# Substitutions in a nanobody against a Lactococcus DUF771 protein

The target was a DUF771 domain-containing protein from Lactococcus, possibly just one domain of it.

Target sequence: MEQQMLTAQVTLVIPEDKVLIDKVEYQELKKSHLVTIDSMQEFCSYAGWSPDTMTKILLKPSIRNSIDIERNEEGWAYYGLGQGNHWWFLAEQAMDFIKNDLKKYIGK

Starting nanobody (VHH): QVQLVESGGALVQPGGSLRLSCAASGFTVSNSLMRWYRQAPGKEREWVAGMFSSPGWISYEDSVKGRFTISRDDARNTVYLQMNSLKPEDTAVYYCNVRLRRNYWGQGTQVTVSS

Folding the sequences together gives this model.
């Protein structure tokens, strides 16, 4: 049984008012302009983790007491654990956490 | 330069009301995480209330819920704390705070609730 393949070459014209950039570069530009991250789902999309895994990590008392905006003056996360509440984060500090601290909790 | 100036602290009787003001400069209150803290003599500074307009968040410490209301006036770049049904345990220096890249604090305004 042979595998059938069809190959075509296509030329795409990029409009003069647009640029071609890779997905990683676009995501970095988008992230640099955020003030807040407005959901756990969005936060996890930047980290590459599931919401369940991230929530377990953020609920650890040592972490929560450090980052919960209602418990620590230096906090940057709102724990949206109640009626009509949702998680949100100060973007700069949240991205620093993903970049610098999150790998400490891999497999835990 | 970020600056916060509180005003409105006074001596009041129990059950009375006060409105504290926090005039801000160097940033826009409508785009910032604004908080009120208080510190009673011999105690650590404690969070009282906070607001952040981007996610529409407003929250209060349990002991002040229903009695205190945080609000803002964007035209005056000012945040308020309306304090009703004041109790002697509300006696403290009240501080305005903004959380930007770092915390900035006002000088505080004294609230004293006494007969």

Numbering runs sequentially along each chain, not by an antibody scheme. The site lay mostly on target loops, with an acidic stretch (E70, E73, E74), hydrophobic and aromatic residues (L34, I69, Y78, W88, L90), and helical E92 and Q93. All structures and binding effects were model predictions, and experiments might disagree.

Every substitution was in the binder. Each mutant was compared with the parent sequence, the best design up to that point.

1. R99L replaced a CDR3 arginine that formed a salt bridge and a backbone hydrogen bond with target E74 and lay against L90. With R99L, predicted association deteriorated sharply. The mutant could not be placed reliably on the target. Leucine offers neither charge nor side-chain hydrogen bonds, which probably left the acidic loop without an important partner.

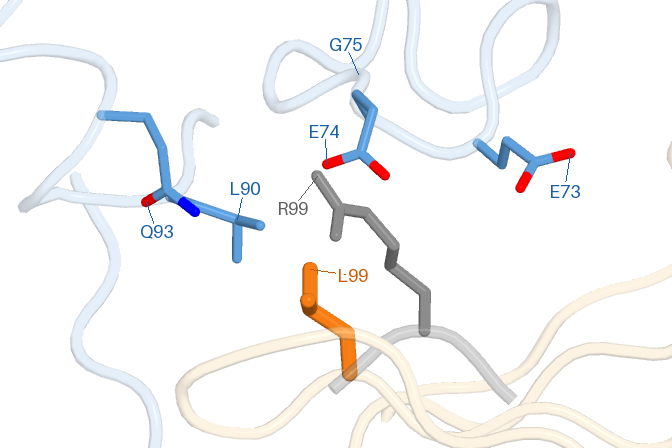
R99L near target E73, E74 and L90, with the old side chain gray, the new one orange and target residues blue. These views use one predicted model apiece and draw its polar contacts as dashes; the text counts only contacts that most of the models share.

2. L33S and R99N changed that arginine again, along with a CDR1 leucine resting on target I69 and W88. Making both sent predicted binding far down, and no dependable pose emerged. Asparagine is shorter than arginine and uncharged, while serine offers little hydrophobic surface, so either could have been responsible.

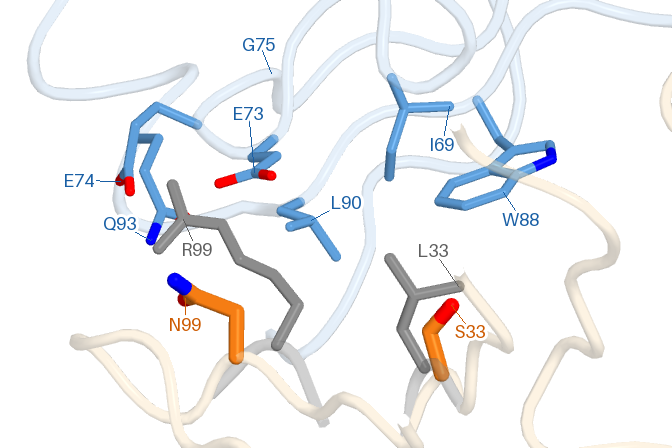
R99N and L33S, laid onto the parent's pose, near target I69, E74 and W88.

3. N103R altered a CDR3 asparagine that hydrogen-bonded to target E74 and the backbone of E73. In terms of predicted binding, the mutant was far inferior to the parent sequence. Its position on the target was uncertain. A positive charge looks attractive beside two glutamates, but the long arginine probably could not reproduce asparagine's short-range bonds.

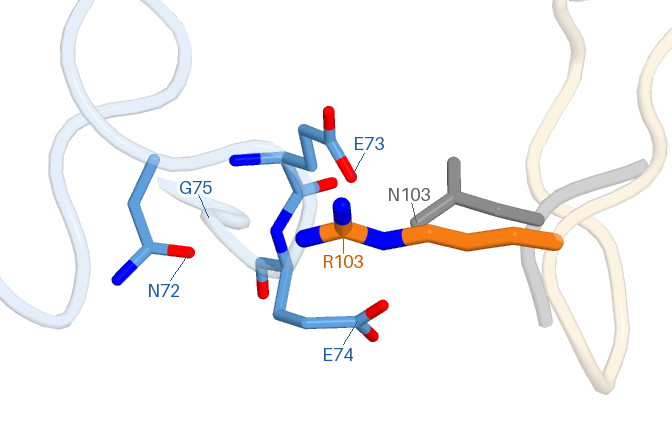
N103R, laid onto the parent's pose, near target E73 and E74.

4. L33F enlarged the leucine on target I69 and W88, and S54P changed a CDR2 serine that only grazed T36. Given this pair, modelled binding dropped. There was no trustworthy pose to inspect. The ring may have crowded the interface, or proline may have strained the loop.

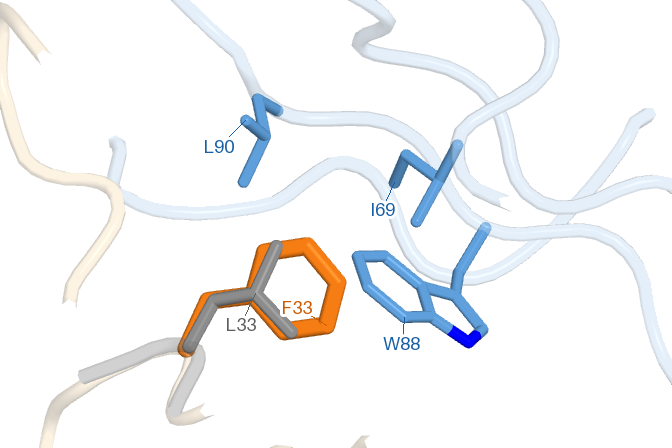
L33F near target I69, W88 and L90.

5. W57I replaced a CDR2 tryptophan lying against target Y78 and W88. The outcome was a large predicted loss of binding, with no well-defined complex. Isoleucine is also hydrophobic, so this aromatic patch seemed to need something more, probably a broad, flat ring.

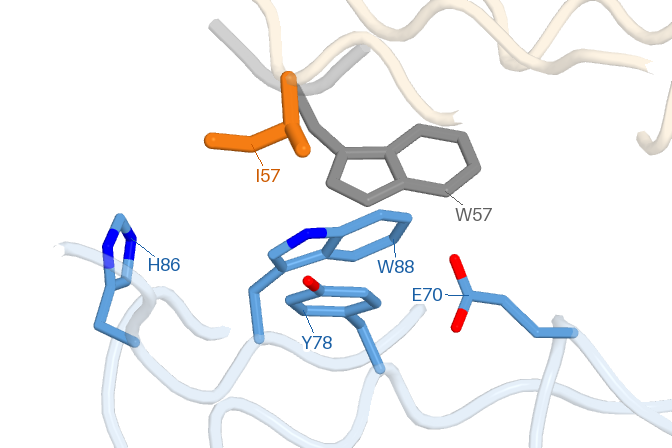
W57I, laid onto the parent's pose, near target Y78 and W88.

6. P55Q changed a CDR2 proline touching target W88, and R101S removed a CDR3 salt bridge to E92. Predicted affinity improved, and this mutant became the parent sequence. Binder Q55 stayed against W88 and added hydrogen bonds to target T36, D38 and H86, while the backbone of binder S101 bonded to Q93. Binder W47 and S59 lost contacts with E70. The new polar bonds may have outweighed the losses, although neither substitution was tested alone.

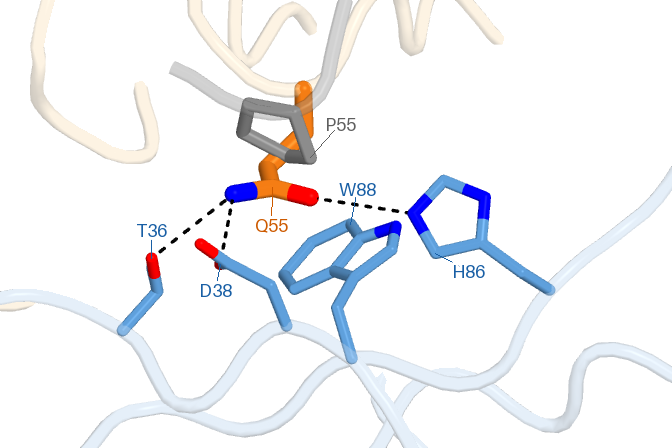
P55Q near target T36, D38, H86 and W88.

7. F52L shrank a CDR2 phenylalanine touching target T36, W88 and L90. L100W enlarged a CDR3 leucine whose backbone hydrogen-bonded to Q93. With these substitutions, predicted association improved, and both were carried forward. Binder L52 retained only W88, but W100 kept the Q93 bond and spread over target K31, H33 and L34. Binder N31 also gained contacts with target S32, H33 and L34. The wider footprint plausibly helped, though the credit belonged to the pair.

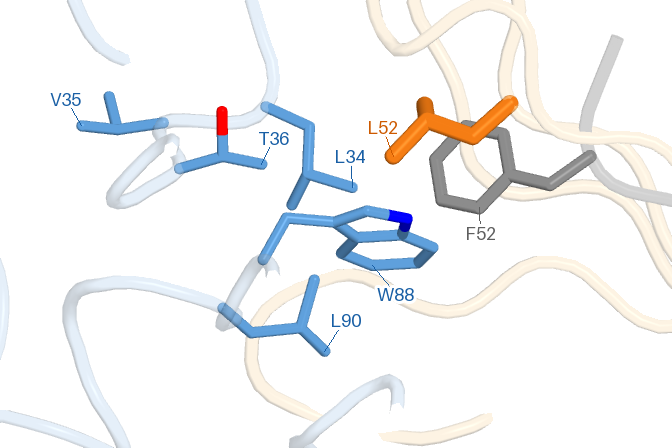
F52L near target L34, T36, W88 and L90.

8. L33V shortened the leucine, now on target I69 and L90. W57E replaced the tryptophan, which now hydrogen-bonded to E70 and rested against E70, Y78 and W88. Making both took computed binding down steeply and left the pose unresolved. Glutamate removed the ring and brought negative charge toward target E70, a likely penalty, and valine may also have left a gap.

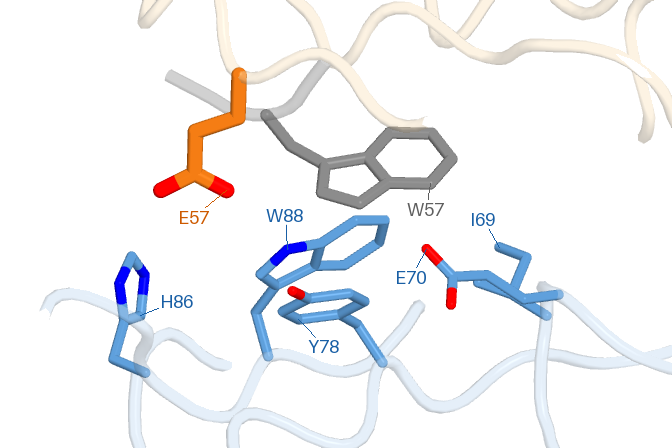
W57E, laid onto the parent's pose, near target E70, Y78 and W88.

9. L33F again enlarged the leucine on target I69 and L90, while S59D changed a CDR2 serine hydrogen-bonded to E70. In predicted binding, this mutant was much inferior to the parent sequence. Binder F33 kept both contacts, but D59 put a negative charge close to E70. The pose shifted, and binder N31 and W57 lost hydrogen bonds to the target. Repulsion was a plausible cause, though phenylalanine's bulk could have contributed.

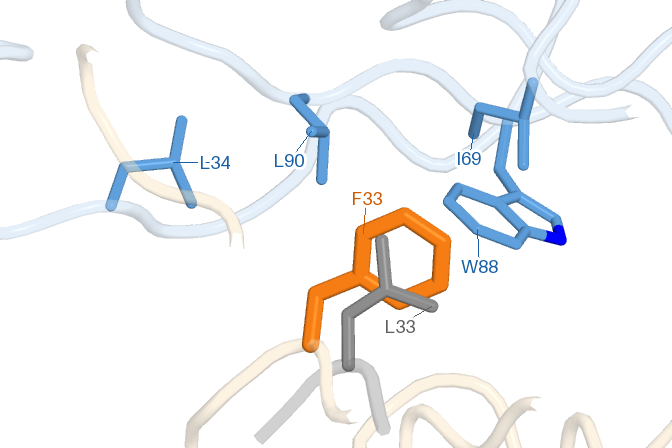
L33F near target I69, W88 and L90.

10. R99K replaced the arginine, which now bonded to the backbone of target E73, E74 and G75 and touched E74 and L90. S101K replaced a serine now hydrogen-bonded to E92. Given both, predicted binding dropped. Binder K99 formed a salt bridge with E74 and still touched L90, but made none of the backbone bonds. Binder K101 merely lay against E92. Charge apparently did not make up for the lost hydrogen bonds, with arginine's branched tip better able to donate several at once.

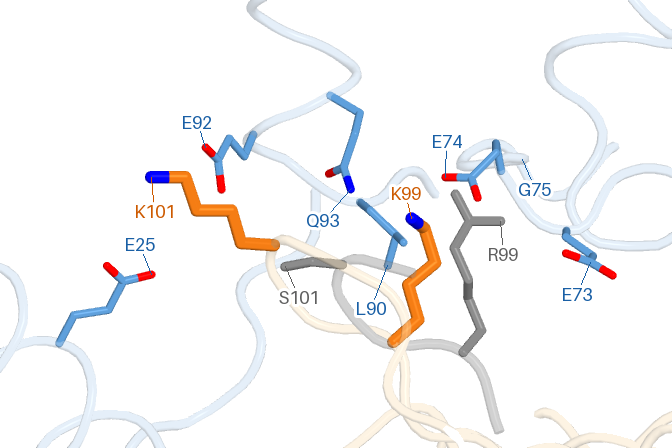
R99K and S101K near target E73, E74, G75, L90 and E92.

11. Q55L replaced the glutamine that touched target W88 and bonded to T36, D38 and H86. W57Y changed the ring contacting E70, Y78 and W88. The outcome was a predicted gain in binding, and the mutant became the parent sequence. Binder L55 rested on T36 and W88, while Y57 preserved the E70 hydrogen bond and both aromatic contacts. Binder R35 gained a bond to the backbone of target I69. Glutamine's hydrogen bonds thus seemed dispensable, at least alongside tyrosine, with hydrophobic contact perhaps taking their place.

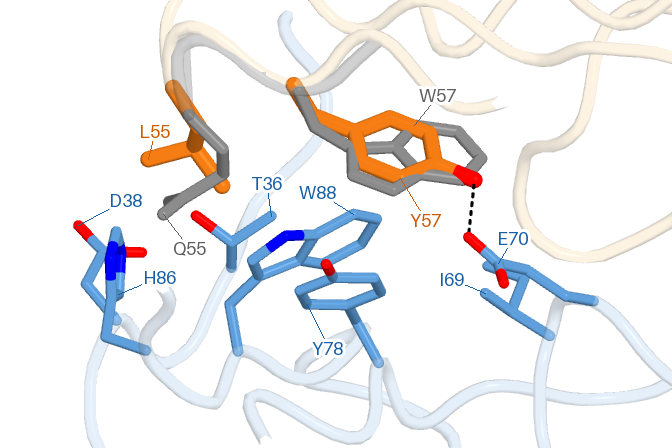
W57Y and Q55L near target T36, E70, Y78 and W88.

12. L52F and Y57W restored two starting residues. The leucine had touched target L34 and W88, and the tyrosine had bonded to E70 and lain on Y78 and W88. Predicted affinity worsened greatly. Binder F52 traded L34 for T36, and W57 touched I69, Y78 and W88 without bonding to E70. The bonds from binder R35 to I69 and from S101 to E92 also disappeared. Two larger side chains together may have changed how the binder sat.

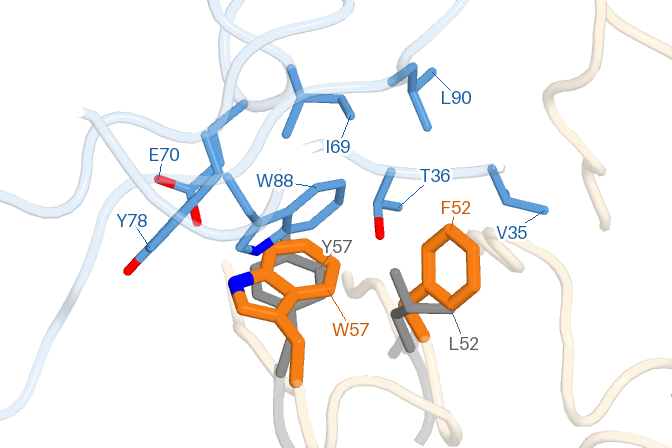
Y57W and L52F near target T36, I69, E70, Y78 and W88.

13. L55V shortened the leucine on target T36 and W88. With this single substitution, modelled association improved, and valine was carried forward. It touched the same two residues, so its own contacts did not explain the gain. Elsewhere, binder Y57 came to rest against E70, and N31 regained a backbone bond with target L34. The compact side chain perhaps let the binder settle closer.

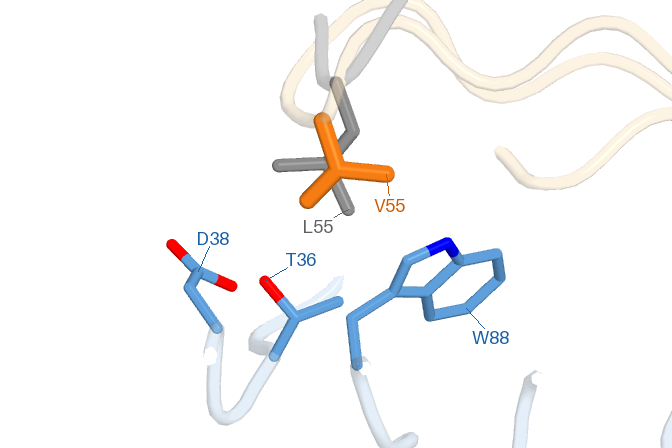
L55V near target T36, D38 and W88.

14. R35W replaced a CDR1 arginine bonded to the backbone of target I69 and E73. N103H replaced the asparagine bonded to E74 and the E73 backbone. Making both brought predicted binding down sharply. Binder W35 only rested against I69, and H103 kept the E73 bond but lost that to E74. Binder N31 and S101 also lost contacts. The thinner hydrogen-bond network along the acidic loop probably mattered, though the blame could not be divided.

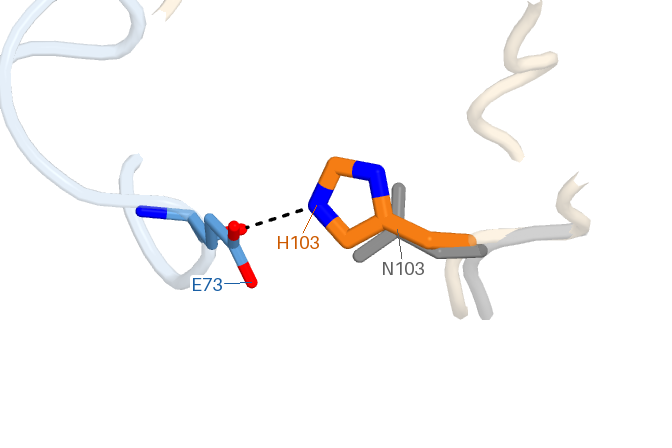
N103H near target E73, with the parent laid onto the new pose.

15. Y57K removed the ring contacting target E70, Y78 and W88. R99Y replaced the arginine that touched E74 and L90 and bonded to the backbone of E74 and G75. For predicted binding, the mutant was far inferior to the parent sequence, and no reliable pose was found. The pair put a flexible charge on the aromatic patch and a neutral ring on the acidic loop, and either may have been a mismatch.

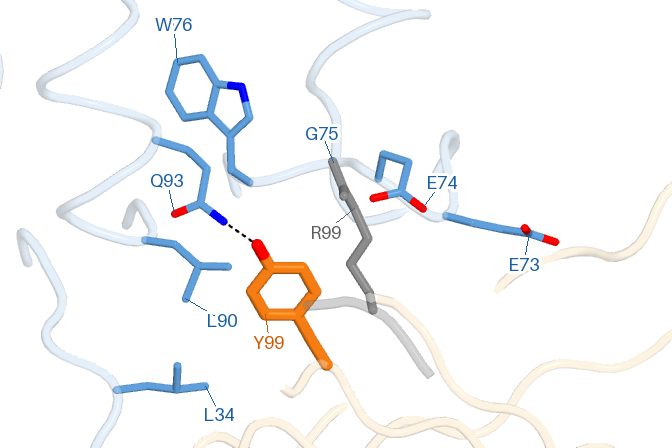
R99Y near target E74, G75 and L90.

16. V55I lengthened the valine on target T36 and W88, while R99K again replaced the arginine bonded to the E74 and G75 backbone. Given this pair, computed binding dropped. Binder I55 lost T36. Binder K99 still touched E74 and L90 and formed a salt bridge with E74, but again lacked the backbone bonds. That repeated loss pointed toward lysine, although isoleucine may also have fitted less well.

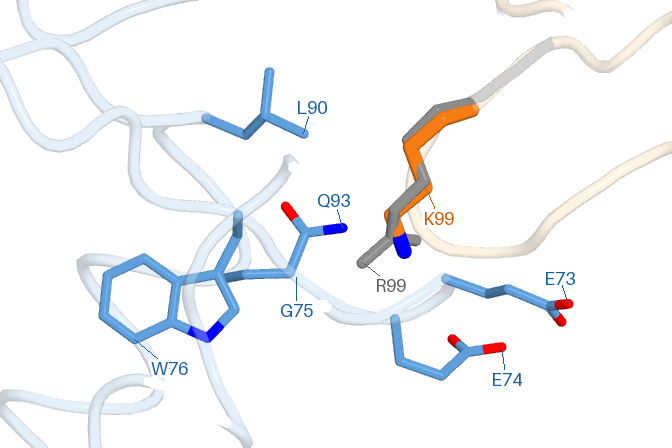
R99K near target E74, G75 and L90.

The best design was mutant 13, carrying F52L, P55V, W57Y, L100W and R101S. It was predicted to bind far better than the starting nanobody, with a confidently modelled interface.

Final sequence: QVQLVESGGALVQPGGSLRLSCAASGFTVSNSLMRWYRQAPGKEREWVAGMLSSVGYISYEDSVKGRFTISRDDARNTVYLQMNSLKPEDTAVYYCNVRWSRNYWGQGTQVTVSS

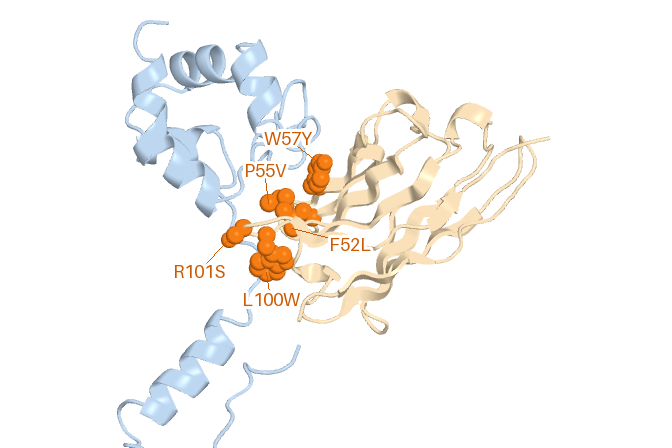
The final complex, with the target pale blue, the binder pale orange and side chains differing from the start as orange spheres.

Along the target's acidic loop, the predictions favored precise hydrogen bonding over positive charge alone. Binder R99 bonded to the backbone of E74 and G75, R35 to that of I69 and E73, and N103 to E74 and the E73 backbone. Framework Y37, R45 and W105 also met E73, but were never varied.

Around target W88, the predictions favored moderate hydrophobic side chains at binder positions 33, 52 and 55 (leucine, leucine and valine), and an aromatic ring at 57, with tyrosine also bonding to E70. Binder W100 covered target S32 to L34, while small serines at 59 and 101 bonded to E70 and E92. Several of these preferences rested only on paired substitutions. The predictions argued against replacing binder R99, even with lysine, enlarging N103, removing the ring at 57, restoring larger rings at 52 and 57 together, or placing an acidic side chain beside target E70.